# Editing a nanobody against a PepSY domain-containing protein

The target, a PepSY domain-containing protein from Alphaproteobacteria: MKTPLIIATLIATFAPAAAFATDDCPSVPRDQWLSVAAITAKAEKLGYKVRKVEVDDGCLEAYATDKAGKRVEIYFHPGTGNVVKVKADD

The starting nanobody (VHH), 118 residues long: QVKLEESGGGLVQAGGSLRLSCAASGRTDNILYMGWFRQTPGKERELVAAINVGIGKTHYADSVKGRFTISRDNAKSTVYLQMNSLKPEDTAVYYCAARLIVPRIDYWGPGTQVTVSS

Modelled complex:
Amino acid sequence: MKTPLIIATLIATFAPAAAFATDDCPSVPRDQWLSVAAITAKAEKLGYKVRKVEVDDGCLEAYATDKAGKRVEIYFHPGTGNVVKVKADD
Amino acid sequence: QVKLEESGGGLVQAGGSLRLSCAASGRTDNILYMGWFRQTPGKERELVAAINVGIGKTHYADSVKGRFTISRDNAKSTVYLQMNSLKPEDTAVYYCAARLIVPRIDYWGPGTQVTVSS
């Protein structure tokens, strides 16, 4: 008597994938950009320890560590200094 | 820490309107997103609308596009959900939620009931 092999297919149910959307960096002319020092100060006011600031994908990106020691990349709007997104830096 | 409190829920007839409010208090300069989720019994909590508080970009579930509008008071840490052309299927508990910048965690309000009768 041959038992049929039941292949359990893992159905990837989309749990609500990110609870919130992730936005892209805006297009801002370079002459309107805040300085690296200004972005560093903003990140430090939020409680991050900043290692480095770079231009990435139209944002000012701070490589930083939070109070728990977790490494993150914080993307700042280069004209206003508002946070656009935060990524884990694993 | 952030605390969220919803208001504006209640009973409304189909085709009617409600406006929900969510006031954030505490360290509100640490909020990346604010938004609204809803849940009916036996279903997962689903996103309704969200706003990026830093750049003002809005996001909506397909089921509410054109009927619901999320907005933010720039002077306050308060978001609103204007719900127009309400349908019985919009009946749910509506939760305000916020995603923080540091750490990257989510806070939830206690929820407010919205009931749309036919």

On the target, the site combines a loop around Phe20, Ala21 and Asp23, a stretch from Asn82 into the strand at Val84–Val86, and a patch formed by helical Leu46 and neighbouring Tyr48. Nanobody numbering is sequential, with no antibody scheme applied.

All structures here are modeled, so read every effect on binding as a prediction. Each round is compared with the parent, meaning the best design up to that point, and all edits are in the binder.

## Round 1: p.Asn30Leu

The CDR1 edit p.Asn30Leu is expected to help, and it joins the parent. Asn30 only grazes target Leu46, whereas leucine settles against it. Swapping a polar amide for a hydrocarbon side chain of similar size probably suits this nonpolar neighbour.

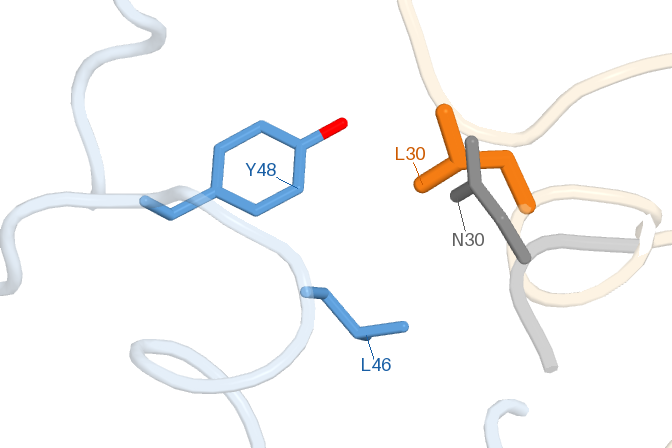
Close-up of p.Asn30Leu near target Leu46 and Tyr48, with the old side chain gray, the new one orange and target residues blue. Throughout, dashed lines are the polar contacts of just the one model drawn; the description keeps to bonds found in a majority of the models.

## Round 2: p.Tyr33Arg

In CDR1, p.Tyr33Arg is predicted to be very damaging, so the parent stands. Tyr33 lies against target Phe20 and Ala21, and hydrogen-bonds to the Ala21 backbone and to both backbone and side chain of Asp23. Arginine keeps the Phe20 contact and Ala21 bond, reaches target Thr22 and forms a salt bridge with Asp23.

Elsewhere, binder Ile55 picks up target Val84, while binder Arg27 loses its bond to the target's Leu46 backbone. A long, flexible cation may fit this spot poorly despite the charge pairing.

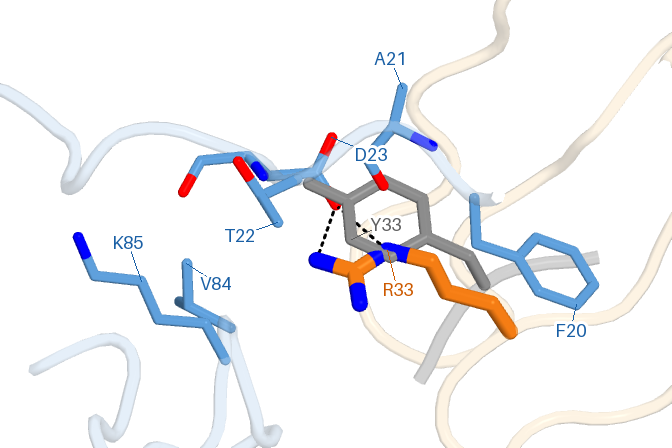
The p.Tyr33Arg edit beside target Phe20, Ala21, Thr22 and Asp23.

## Round 3: p.Gly54Ala and p.Ile101Leu

Combining p.Gly54Ala in CDR2 with p.Ile101Leu in CDR3 is expected to give a much weaker binder, and neither is kept. In the parent, the Gly54 backbone hydrogen-bonds to target Asn82, and Ile101 nestles against target Ile74, Val83 and Val86. The variant cannot be placed reliably. Alanine may restrict a turn that needs glycine, or leucine's different branching may spoil the fit.

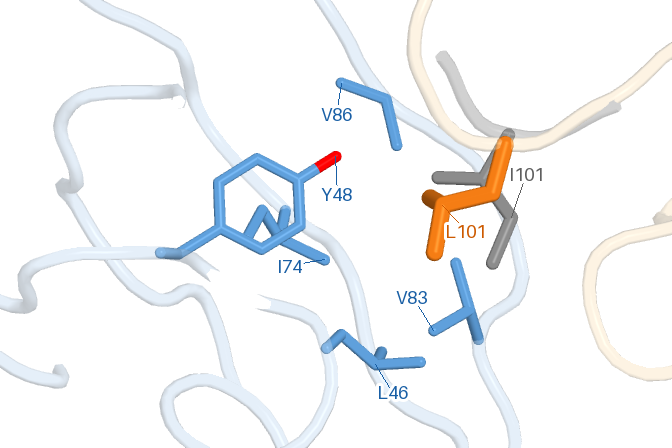
Close-up of p.Ile101Leu with target Leu46, Tyr48, Ile74, Val83 and Val86.

## Round 4: p.Asn52Gln and p.Asp106Trp

The pair p.Asn52Gln (CDR2) and p.Asp106Trp (CDR3) is predicted to be severely harmful and is dropped. Asn52 links two parts of the target, hydrogen-bonding to Asp23 and the Val84 backbone, while Asp106 just brushes target Phe20. No dependable complex emerges. Glutamine's extra carbon could misplace the amide, though the bulky tryptophan could equally be responsible.

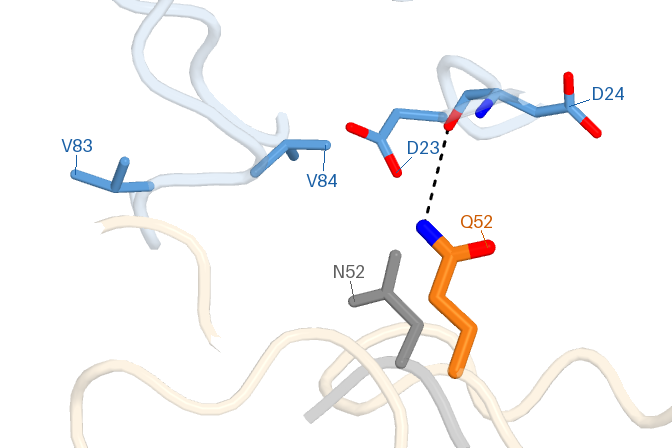
The p.Asn52Gln edit near target Asp23, Val83 and Val84.

## Round 5: p.Asn52Met and p.Ile55His

Two CDR2 edits, p.Asn52Met and p.Ile55His, are together expected to hurt badly, leaving the parent unchanged. The binding mode becomes uncertain. Methionine cannot reproduce the hydrogen bonding of Asn52, and histidine puts a polar ring where Ile55 rests against target Asp23. Their effects cannot be separated here.

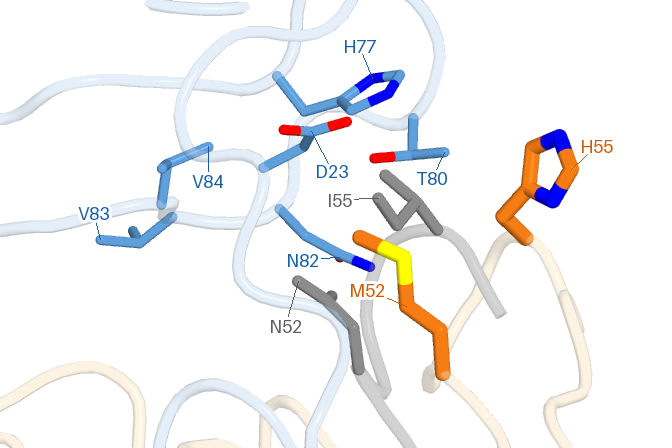
Close-up of p.Asn52Met and p.Ile55His with target Asp23, His77, Asn82 and Val84.

## Round 6: p.Arg104Thr

The CDR3 edit p.Arg104Thr is predicted to be tolerated, with no real gain, so it is not adopted. Arg104 makes only glancing contact with target Ala88 in this parent, and threonine has no consistent partner. The long, charged side chain apparently contributes little.

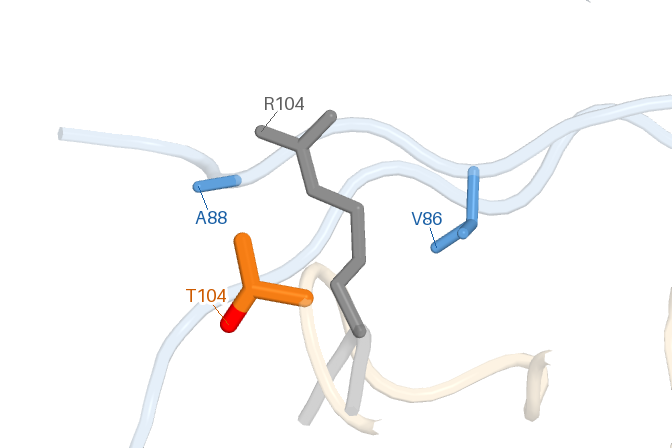
The p.Arg104Thr edit beside target Val86 and Ala88.

## Round 7: p.Val102Ile and p.Asp106Val

With p.Val102Ile and p.Asp106Val, both in CDR3, the design is expected to be a far weaker binder, and the parent stays. Locally things look better: Val102 only skims target Tyr48 and Asp66, whereas isoleucine sits against Tyr48 and Val72. Val106 also engages target Phe20 more closely than aspartate does.

However, CDR1 loses the Arg27 and Leu30 contacts with target Leu46, and the Leu32 contact with target Lys85. Tighter CDR3 packing may shift the binder at the expense of another loop.

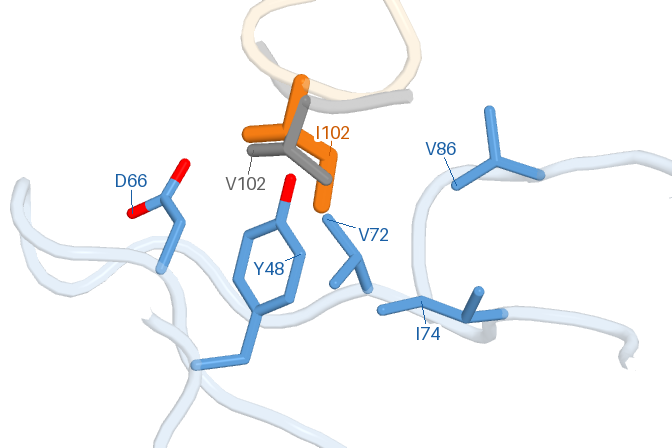
Close-up of p.Val102Ile with target Tyr48, Asp66 and Val72.

## Round 8: p.Gly35Asn and p.Val102Phe

Pairing p.Gly35Asn in CDR1 with p.Val102Phe in CDR3 is predicted to do major damage, and both are discarded. The parent's Gly35 lies just within reach of target Phe20, and Val102 lightly meets target Tyr48 and Asp66. Both edits add bulk, so crowding at either position could explain why the variant has no trustworthy placement.

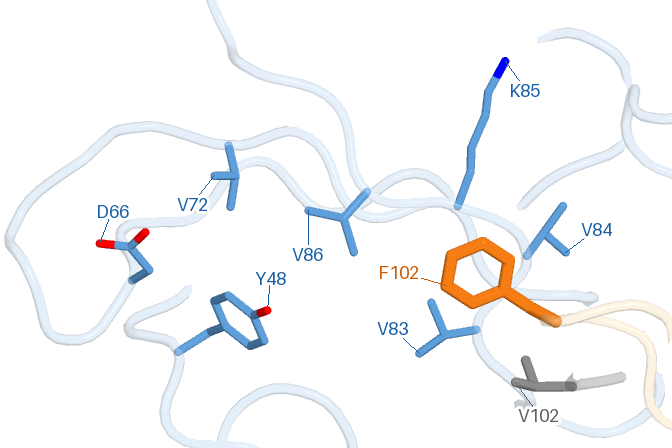
The p.Val102Phe edit near target Tyr48, Asp66, Val72 and Val86.

## Round 9: p.Ile55Phe

On its own, p.Ile55Phe is expected to hurt greatly and is set aside. Ile55 leans on target Asp23, but with phenylalanine the model cannot settle on a complex. In this parent, a broad ring seems a poor substitute for the compact, branched side chain.

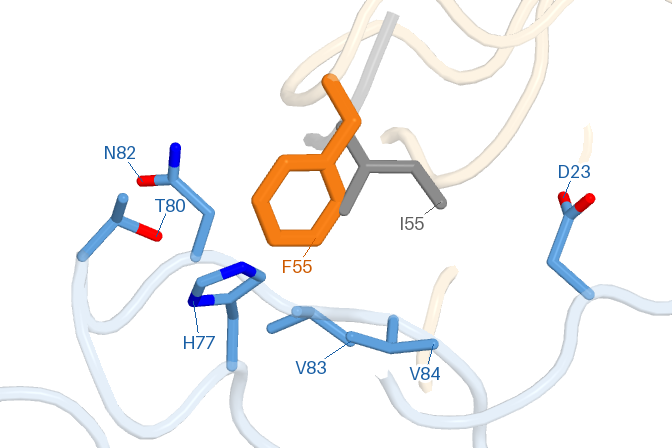
Close-up of p.Ile55Phe, overlaid on the parent's pose, with target Asp23, His77, Asn82 and Val84.

## Round 10: p.Asp29Ser

The CDR1 edit p.Asp29Ser is predicted to be highly harmful, so Asp29 remains. Aspartate has only marginal contact with target Leu46, yet the serine variant lacks a reliable binding mode. The contacts do not explain this; a role in shaping CDR1 is one possibility.

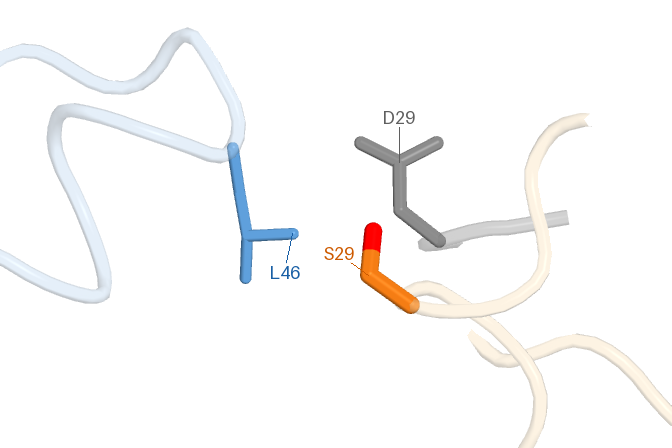
The p.Asp29Ser edit beside target Leu46.

## Round 11: p.Asn52Ser

A much weaker binder is expected from p.Asn52Ser, which is not kept. No convincing complex is found. Serine is polar, but probably too short to span target Asp23 and the Val84 backbone. This single edit supports a need for asparagine's particular reach and amide, consistent with the glutamine and methionine variants.

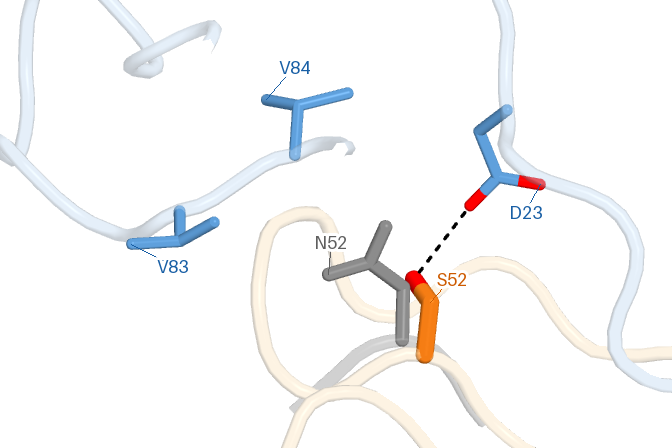
Close-up of p.Asn52Ser with target Asp23, Val83 and Val84.

## Round 12: p.Tyr33Lys and p.Ala50Pro

Together, p.Tyr33Lys and the CDR2 edit p.Ala50Pro are predicted to be very damaging, and the parent holds. Tyr33 and Ala50 both flank target Phe20, and replacing them leaves the binder's position unresolved. Lysine may share arginine's poor fit, while proline removes a backbone hydrogen-bond donor and could distort the binder's strand.

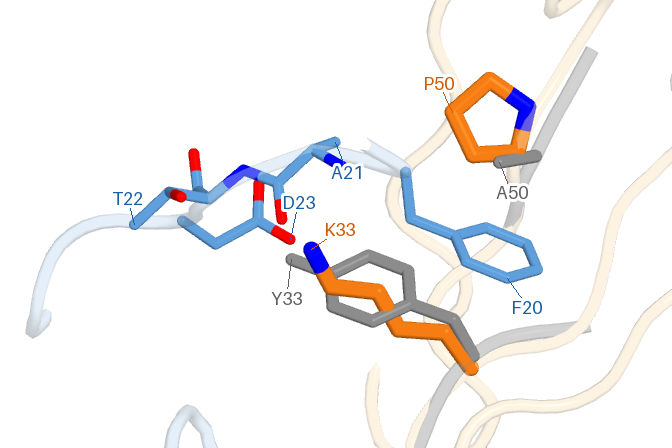
The p.Tyr33Lys and p.Ala50Pro edits, overlaid on the parent's pose, near target Phe20, Ala21, Thr22 and Asp23.

## Round 13: p.Tyr33Asn and p.Arg104Leu

The combination of p.Tyr33Asn and p.Arg104Leu is predicted to be advantageous, and both enter the parent. Asn33 retains only the contact with target Phe20, giving up tyrosine's hydrogen bonds. Leu104 lies along target Val86, Lys87 and Ala88, where arginine just reaches Ala88.

The wider interface rearranges too. Binder Ile55 gains target Val84, the Ile101 backbone bonds to target Tyr48, and Val102 meets target Leu46. Meanwhile binder Arg27 and Leu30 let go of Leu46, and Ile101 leaves target Val86. Leucine's nonpolar contact with the strand is a plausible source of the gain, but neither edit is tested alone.

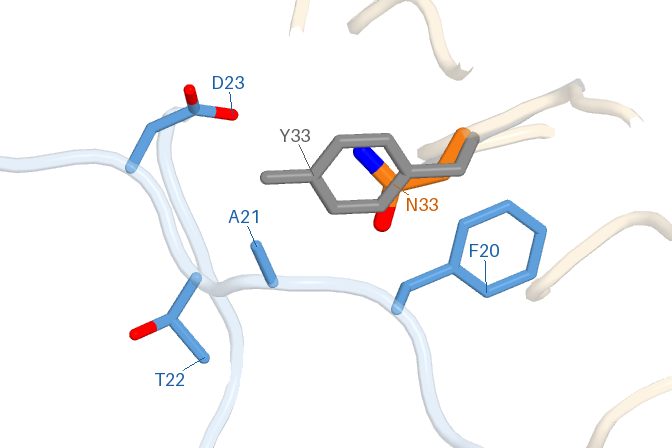
Close-up of p.Tyr33Asn with target Phe20, Ala21, Thr22 and Asp23.

## Round 14: p.Leu32Phe and p.Ile55Phe

Adding p.Leu32Phe in CDR1 along with p.Ile55Phe is expected to hurt, so neither carries forward. Phe32 keeps leucine's contacts with target Val83 and Lys85 and adds Val86. Phe55 meets target Asp23 and Val84, as isoleucine does, and binder Asn52 gains a bond to the target's Val83 backbone. These contacts do not account for the decline, though round 9 makes Phe55 a suspect.

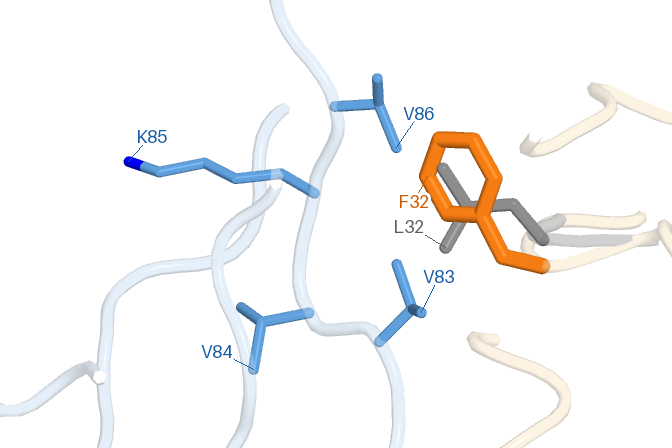
The p.Leu32Phe edit beside target Val83, Lys85 and Val86.

## Round 15: p.Ala50Ser

The edit p.Ala50Ser is predicted to be helpful and becomes part of the parent. Both alanine and serine sit against target Phe20, so the contacts offer no clear reason. Serine stays small and, unlike proline, preserves the backbone donor; its hydroxyl might help organize the surroundings.

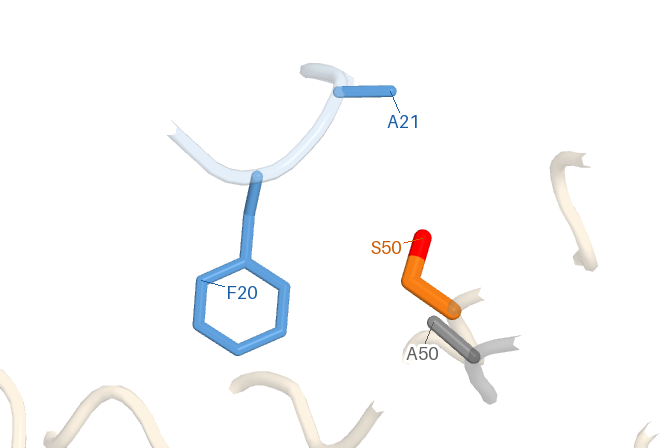
Close-up of p.Ala50Ser with target Phe20 and Ala21.

## Round 16: p.Arg99Tyr

In CDR3, p.Arg99Tyr is expected to hurt substantially, and Arg99 stays. Arginine lies against target Phe20; tyrosine keeps that contact and adds target Pro16 and Ala17. Binder Asn52 also moves against target Asp23, but Leu104 loses target Lys87. The rigid ring may disturb how CDR3 meets the strand, or arginine's charge may suit the Phe20 ring better.

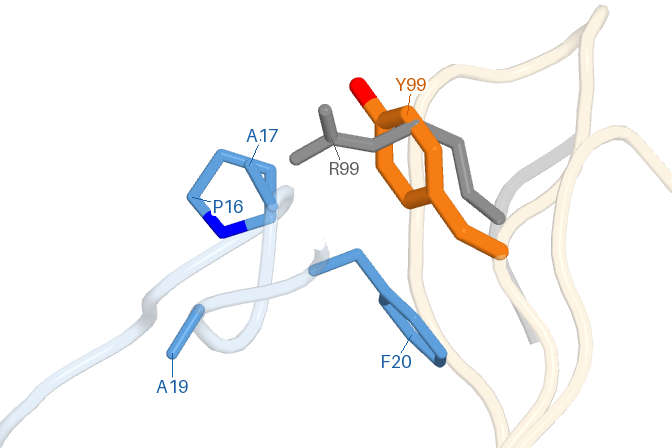
The p.Arg99Tyr edit near target Pro16, Ala17, Ala19 and Phe20.

## The resulting design

The best design overall comes from round 15 and carries p.Asn30Leu, p.Tyr33Asn, p.Ala50Ser and p.Arg104Leu. It is expected to be a much stronger binder than the start, and its interface is modeled with confidence.

Its sequence: QVKLEESGGGLVQAGGSLRLSCAASGRTDLILNMGWFRQTPGKERELVASINVGIGKTHYADSVKGRFTISRDNAKSTVYLQMNSLKPEDTAVYYCAARLIVPLIDYWGPGTQVTVSS

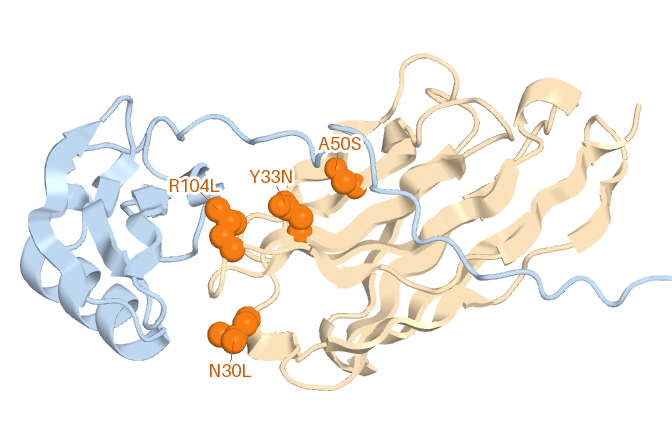
The whole final complex, with the target pale blue, the binder pale orange and side chains that differ from the start as orange spheres.

## What this target wants from a binder

The predictions favor enclosing target Phe20 with binder Asn33, Ser50, Ala97, Arg99 and framework Phe37. Position 50 does well with a small side chain, and position 99 prefers arginine to tyrosine.

Around target Asp23, they favor precise hydrogen bonding. Binder Asn52 bridges Asp23 and the Val84 backbone, supported by His59 bonding to Asp23, compact Ile55, and the Gly54 backbone bonding to target Asn82.

Along target Val83–Ala88 and at Leu46 and Tyr48, they favor aliphatic side chains: binder Leu32, Ile101, Val102 and Leu104. Leu30 is predicted to help when introduced, although its contact does not persist.

The models argue against replacing binder Asn52 or Asp29, long cations at position 33, and rings at position 55. Added bulk at positions 35, 102 and 106 and proline at 50 also look risky, though these appear only in paired edits. Judge each edit by the whole interface, because several variants gain local contacts and are still predicted to bind more weakly.